Q: What must a binder offer a surface that is greasy in the middle and acidic around the edge?

That is the puzzle set by the target, the flagellar assembly factor FliW from an unclassified Oribacterium. The site has hydrophobic strand residues such as L35, L37, M47, V61 and L63, aromatic Y8, Y13 and Y104, and acidic E14, D17 and E41. The binder is a nanobody that reaches the site mainly through its CDR loops. Structures and outcomes alike are computed, not measured, so real binding may turn out differently.

Target sequence: MELQTKDYGSIEYEEEDLFFFPDGLFGFPEIKHFLPLCLNEQEDSTMLLLHGVENPSIAFVVLDPFSIEPNYAPRLTPEELGYLGAGSEAELSYYVTCALKNDYLDNTVNLKCPLVMNPANRRCMQVIMEDSPYDYRKSLREFASIGEE

Starting binder sequence: QVQLQESGGGLVAAGGSLRLSCAASGNIDGIGYMGWYRQAPGKERELVASINSILPPKYADSVKGRFTISRDNAKNTVYLAMASLKPEDTAVYYCAALDLRLRLLSKYRGGAIDYWGQGTQVTVSS

Backbone model:
């Protein structure tokens, strides 16, 4: 299969390469398949580009929230765990969307509404941490881990 | 198959300036990241600066305020403008690129740069 991208040409992929969001993302219910690309120049995969398959003009930068907030404590309901086909939260991977600004430290992340993925089946959903202290738009300069660069 | 060709290195006095260029050729459509690394004798290769079509430029602390990375997308060329050069900037400078077509999460093997140039020597005399 082949994805035409705006900035990177044609990318060949297989169905096993996709993240599947049966209900899409908030604001994008029609885009159910995303192709994840690793953006890091270093040995870890803490930052991804998620390219929308149904609409390749739609893409999101996401990052691993634990890399910037080690005490991040997302909680899922039993219904959400069942939706993902997971027995516990420990089986899941978490990503948060990042809104890019001209200065890296002004980038904001959405810790309130993580994307949650089950690596065993690549089934994903976006959840809302309704009763949490987390923000929809937290600047990277506000994290203690970022000041250590 | 991507090839990176550096140019603009040379000998310069301390406090001087140089401008490095790196031209990319071949199957370059997937190249979304380009950067400069350097390696001084007996030391490990280190990131100097990088530029990304998605993320803002990054700089090593040792070069912030002195070096500027830029990219000409029409020419598929990245530049490193180096000012206020110091003897400790003496190294072989390598152009580096990541090919997003090779970086599918399901197939990604970890942190290596996908393409390297052959390097250009920068020597800063004291």
């Amino acid at each position: 299969m082949e994805l035409q991208t705006k900035d990177y040409g044609s990318i060949e992929y297989e169905e096993e390469d996709l993240f599947f969001f049966p209900d899409g993302l908030f604001g994008f219910p029609e885009i159910k398949h995303f192709l994840p690309l690793c953006l890091n120049e270093q040995e870890d995969s803490t930052m991804l580009l998620l390219h929308g398959v149904e609409n390749p003009s739609i893409a999101f930068v996401v990052l691993d929230p634990f890399s910037i907030e080690p005490n991040y404590a997302p909680r899922l309901t039993p219904e959400e765990l069942g939706y993902l086909g997971a027995g516990s939260e420990a089986e899941l991977s978490y990503y948060v969307t990042c809104a890019l600004k001209n200065d890296y430290l002004d980038n904001t992340v959405n810790l309130k509404c993580p994307l949650v993925m089950n690596p065993a089946n690549r089934r994903c959903m976006q959840v809302i941490m309704e009763d949490s202290p987390y923000d929809y738009r937290k600047s990277l300069r506000e994290f203690a881990s970022i000041g250590e660069e | 198959q991507v090839q990176l060709q550096e140019s603009g290195g040379g000998l310069v006095a301390a406090g001087g300036s140089l401008r490095l260029s790196c031209a990319a050729s071949g199957n370059i459509d997937g190249i979304g990241y380009m950067g400069w690394y350097r390696q001084a004798p007996g030391k490990e290769r280190e990131l100097v600066a990088s530029i990304n079509s998605i993320l803002p430029p990054k700089y090593a602390d040792s070069v912030k305020g002195r070096f500027t990375i830029s990219r000409d997308n029409a020419k598929n060329t990245v530049y490193l403008a180096m000012a206020s050069l110091k003897p400790e900037d003496t190294a072989v400078y390598y152009c580096a690129a990541l090919d997003l077509r090779l970086r599918l999460l399901s197939k990604y093997r970890g942190g290596a740069i996908d393409y390297w140039g052959q390097g250009t020597q920068v020597t800063v005399s004291s």

Residues are numbered sequentially along each chain, not by an antibody scheme. In the starting model, binder K58 and K107 form salt bridges with target E41 and D17, while binder L104 and L105 pack against the hydrophobic strands. Each candidate carries one mutation and is compared with the running best, which at first is the starting design.

## L98W

Q: Binder L98 sits in CDR3. What happens when the mutation L98W puts a large aromatic there?

A: The candidate ranks about level with the running best, which stays unchanged. L98 packs on target E41, whereas W98 packs on target L39. Binder R103 also loses its hydrogen bonds to the backbone of target C38 and N40. The new hydrophobic contact may roughly offset those polar losses.

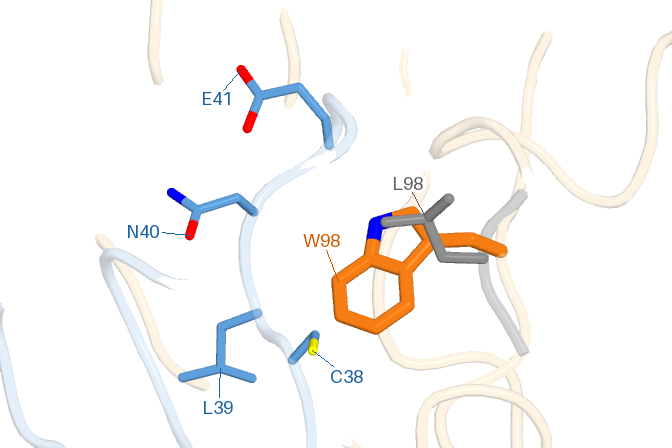
Close-up of L98W with target C38, L39, N40 and E41; the old side chain is gray, the new one orange and the target's residues blue. Here and below, any dashes link polar atoms that lie close in one sampled model; the text follows the consensus of the predictions, so the two can differ.

## K107P

Q: Binder K107 is a charged CDR3 residue. Can proline replace it?

A: The modelled interaction gets far weaker, and the mutation is dropped. K107 forms a salt bridge with target D17. With P107 the prediction no longer settles on a trustworthy placement, so its contacts can't be read. Proline has no charge to offer D17, a likely part of the problem.

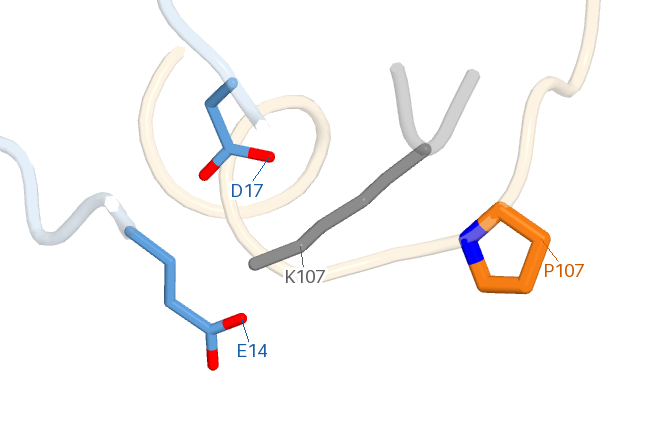
Close-up of K107P, with the variant laid onto the earlier design's pose and target E14 and D17 drawn.

## S53F

Q: Binder S53 lies in CDR2. Does this part of the site prefer a small polar side chain or a large aromatic one?

A: The candidate ranks better and becomes the running best, so F53 is carried forward. S53 hydrogen-bonds to target Y8; F53 instead packs on target L100. Its neighbor I54 leaves Y8, packs on target M47 and V61, and gains a backbone hydrogen bond to N107. Binder R103 loses its bond to the backbone of C38. The larger hydrophobic surface probably suits this greasy area.

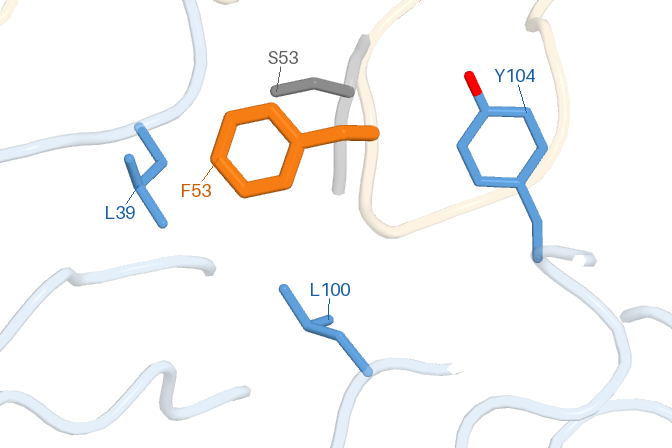
Close-up of S53F, with the old binder laid onto the new pose and target L39, L100 and Y104 drawn.

## N52L

Q: Next to F53 is binder N52, also in CDR2. Would a hydrophobic leucine help here too?

A: No: the modelled interaction gets weaker, and N52 stays. The asparagine has only a marginal contact with target M47, and L52 does pack on target L39. Yet F53 loses target L100, while I54 loses both M47 and its backbone hydrogen bond to N107. The local gain probably doesn't repay that disruption.

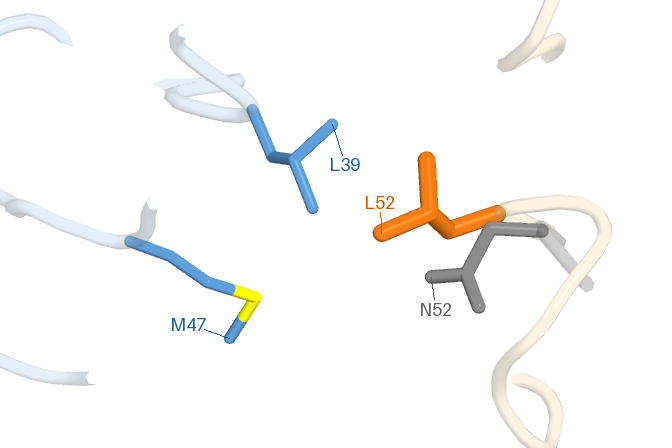
Close-up of N52L, with the old binder laid onto the new pose and target L39 and M47 drawn.

## I54V

Q: Binder I54 is a CDR2 hydrophobe. How much does trimming it to valine matter?

A: Hardly at all; the candidate ranks on a par with the running best, which keeps I54. The isoleucine packs on target L39, M47, V61 and L63, with a backbone hydrogen bond to N107. V54 gives up only L39. The slightly smaller side chain is still hydrophobic, which probably explains the tolerance.

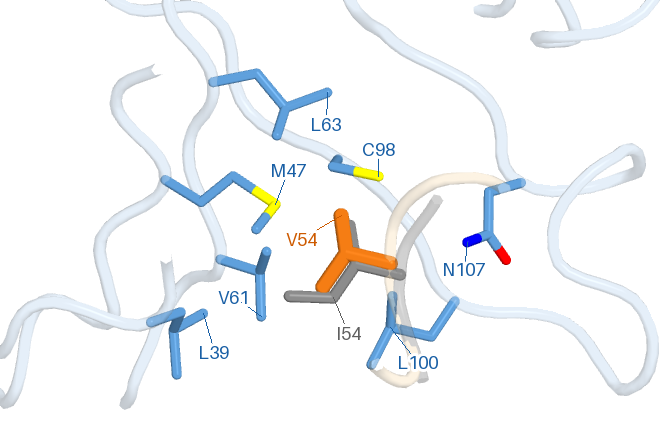
Close-up of I54V with target L39, M47, V61, L63, C98, L100 and N107.

## G111R

Q: Binder G111, in CDR3, lies near target E41. Does adding a positive charge pay off?

A: The prediction barely moves, and the running best stands. G111 makes only marginal contact with target E41 and Q42, and R111 touches just Q42, just as lightly. Elsewhere, F53 loses target L100 and binder Y108 loses Q42. The new charge forms no salt bridge, so it may have little to contribute.

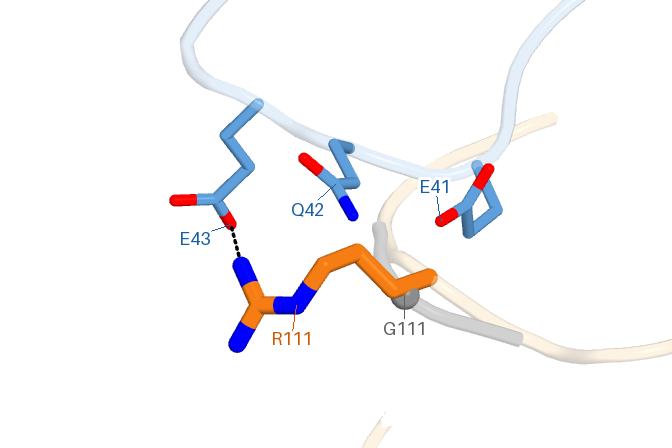
Close-up of G111R with target E41, Q42 and E43.

## L105K

Q: Binder L105 is a CDR3 hydrophobe. Could a lysine serve in its place?

A: The candidate ranks worse and is set aside. K105 keeps every contact listed for L105: packing on target F19, P36, C38 and L48, and the backbone pairing with P36. Small losses appear elsewhere, at binder F53, L104 and Y108. The likely cost is placing a charge in largely hydrophobic surroundings.

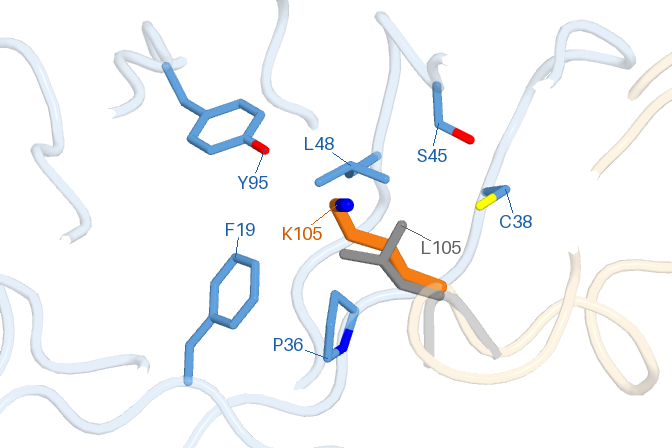
Close-up of L105K with target F19, P36, C38, S45, L48 and Y95.

## Y33H

Q: Binder Y33, in CDR1, faces target E41. Is histidine an adequate substitute?

A: The modelled interaction gets weaker, so Y33 remains. Tyrosine both packs on E41 and hydrogen-bonds to it; H33 only packs. Binder S50 picks up a hydrogen bond to E41, but L98 loses target N40 and R103 loses its packing on C38. The smaller ring probably fills this spot less well.

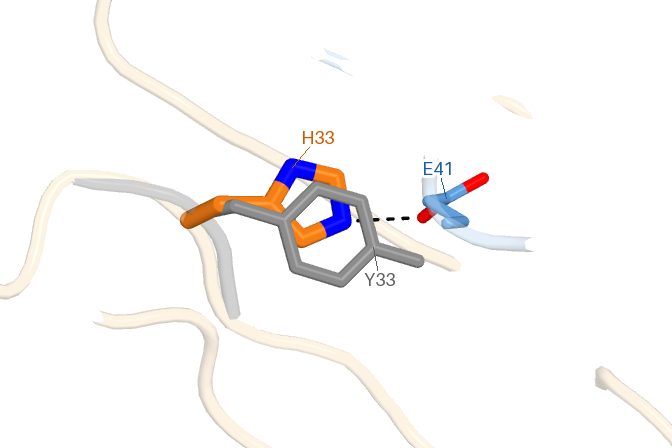
Close-up of Y33H, with the old binder laid onto the new pose and target E41 drawn.

## L98I

Q: Tryptophan has already been tried at binder position 98. What about isoleucine, a near twin of leucine?

A: It ranks worse than the running best, which keeps L98. Leucine packs on target N40 and E41, while I98 keeps only E41. Both side chains are equally greasy, so shape rather than polarity is the likelier cause.

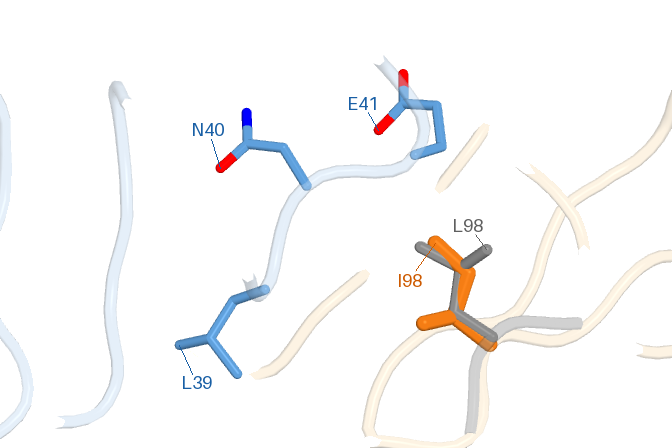
Close-up of L98I with target L39, N40 and E41.

## L55Y

Q: Binder L55 is another CDR2 hydrophobe. Does a bulkier aromatic improve on it?

A: Far from it: the prediction becomes much weaker, and L55 is kept. L55 packs on target M47, but Y55 shifts to target S67 and I68. Binder I54 loses L39 and its backbone hydrogen bond to N107, and binder D29 comes near target D7, an unfavorable pairing of like charges. N52 and F53 gain contact with M47, without rescuing the result. The extra bulk seems to disturb the loop's fit.

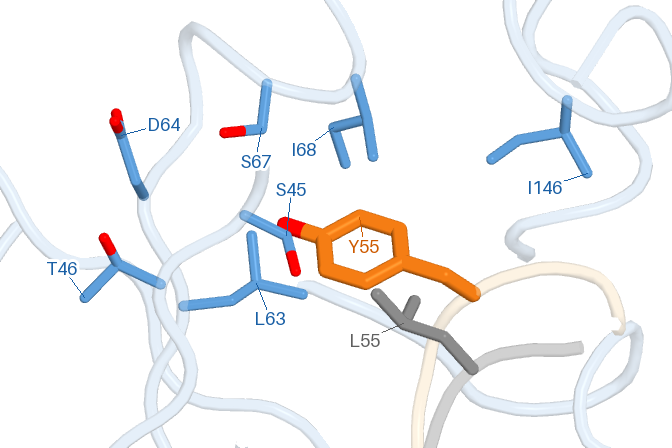
Close-up of L55Y with target S45, T46, L63, D64, S67, I68 and I146.

## Y108M

Q: Binder Y108 sits in CDR3. What if its aromatic, hydrogen-bonding side chain becomes methionine?

A: The modelled interaction gets stronger, and M108 joins F53 in the running best. On paper this is surprising. Y108 packs on target C38, Q42 and E43 and hydrogen-bonds to the backbone of E41 and Q42; M108 keeps only C38. Binder R103 regains a hydrogen bond to the backbone of C38, but the contacts alone don't account for the gain.

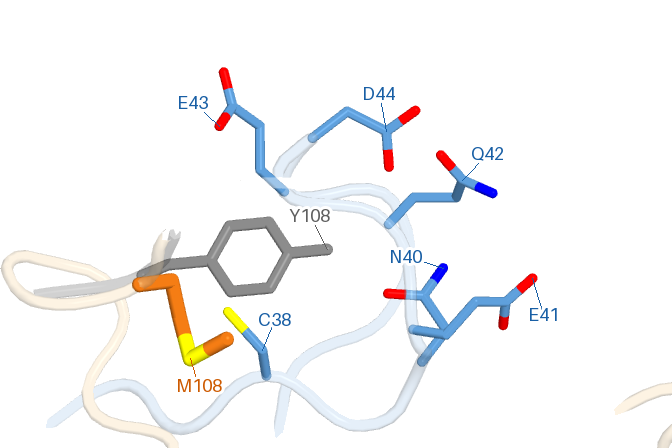
Close-up of Y108M with target C38, N40, E41, Q42, E43 and D44.

## L55Y, with M108 in place

Q: Does the L55Y mutation fare differently on the updated running best?

A: It still ranks worse, though not by as wide a margin as before, and L55 stays. This time Y55 keeps target M47 and adds L63, I68, L140 and I146. More packing without a better prediction is a useful warning, and the contacts don't show where the penalty arises.

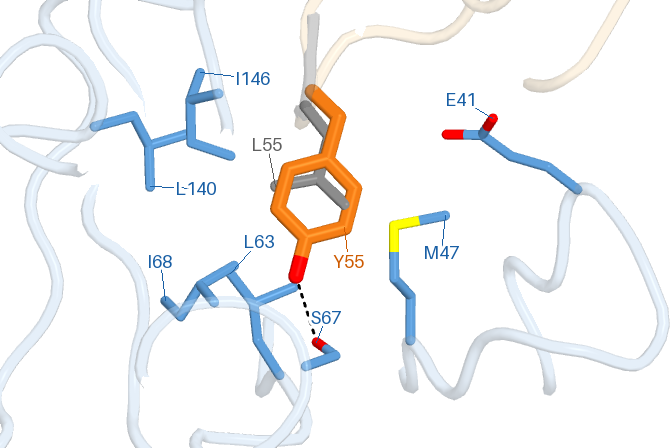
Close-up of L55Y with target E41, M47, L63, S67, I68, L140 and I146.

## F53L

Q: Is the aromatic ring at binder position 53 needed, or will any hydrophobe do?

A: The candidate ranks far worse, so F53 stays. Its backbone hydrogen bond to target N107 disappears, and L53 merely grazes Y8. Binder D29 loses Y8, P57 loses target Y104 and L100 loses target L37. Leucine is hydrophobic too, so the aromatic ring or its size probably matters here.

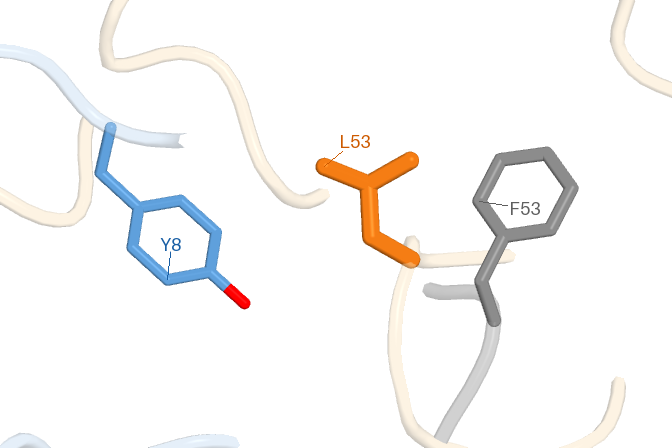
Close-up of F53L, with the old binder laid onto the new pose and target Y8 drawn.

## R109K

Q: Binder R109 is a positive CDR3 residue near target E43. Does lysine do the same job?

A: The two rank about equally, and R109 is retained. Arginine touches E43 only lightly, and K109 has no lasting contact with the target. A side chain that contributes so little can probably be exchanged cheaply.

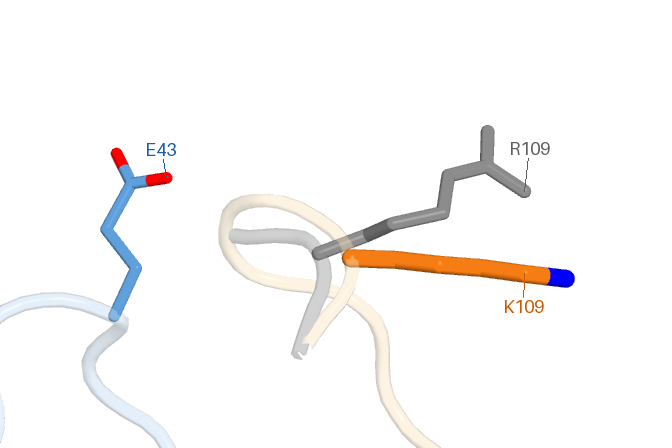
Close-up of R109K with target E43.

## L104N

Q: Binder L104, in CDR3, packs among hydrophobic residues. Can a polar asparagine compete?

A: It can: the candidate ranks better, and N104 enters the running best. L104 packs on target I11, Y13, L35 and L37. N104 trades this for hydrogen bonds to the backbone of E12 and to D17. Binder K107 adds packing and a salt bridge with target E14, while L105 loses F19 and C38 and S106 loses its hydrogen bond to D17. Polar contact near the acidic edge may outweigh the lost packing.

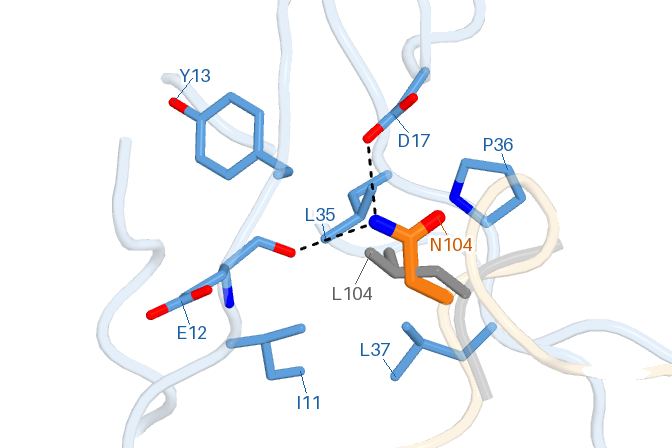
Close-up of L104N with target I11, E12, Y13, D17, L35, P36 and L37.

## K107R

Q: Proline fails at binder position 107. Does arginine, which keeps the positive charge, succeed?

A: It holds level with the running best, which keeps K107. Lysine forms salt bridges with target E14 and D17; R107 forms them with E16 and D17 and still packs on E14. Binder R103 loses its hydrogen bond to the backbone of C38. Preserving the charge probably preserves most of the effect.

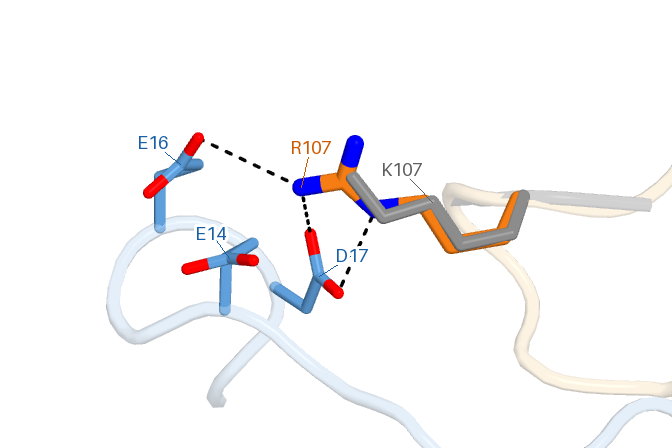
Close-up of K107R with target E14, E16 and D17.

## The overall best

The best design carries S53F, Y108M and L104N, and is predicted to rank far better than the starting design.

Final binder sequence: QVQLQESGGGLVAAGGSLRLSCAASGNIDGIGYMGWYRQAPGKERELVASINFILPPKYADSVKGRFTISRDNAKNTVYLAMASLKPEDTAVYYCAALDLRLRNLSKMRGGAIDYWGQGTQVTVSS

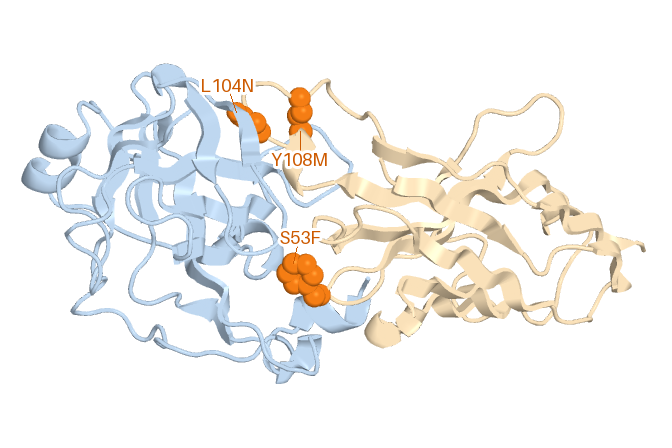
The whole final complex, with the target pale blue, the binder pale orange and the side chains that differ from the start shown as orange spheres.

## What this target wants

Q: Which binder features do the predictions favor?

A: In CDR2, they favor an aromatic at position 53, where phenylalanine outranks both serine and leucine. Position 54 wants a medium hydrophobe, isoleucine or valine, against target M47, V61 and L63. Leucine is best kept at 55, since tyrosine ranks worse on both backgrounds, and asparagine is preferred to leucine at 52.

In CDR3, position 107 wants a positive charge facing the acidic edge around target D17; lysine and arginine serve equally, while proline is to be avoided. Position 105 favors leucine over lysine beside target P36 and L48. Asparagine at 104 outranks leucine by reaching E12 and D17, so a hydrophobic neighborhood doesn't always demand a hydrophobic side chain. Methionine outranks tyrosine at 108, for reasons the contacts leave open. Leucine or tryptophan suits 98 better than isoleucine.

In CDR1, tyrosine at 33 is preferred to histidine against target E41. Binder K58 also forms a salt bridge with E41 in the final model, but no mutation tests it. Positions 109 and 111 look tolerant, and extra positive charge at 111 brings no predicted benefit.

The broader lesson is to match side chains to their immediate surroundings and to avoid disturbing neighboring loop contacts. Counting contacts is not enough: Y55 gains several and still ranks worse, while M108 loses several and ranks better.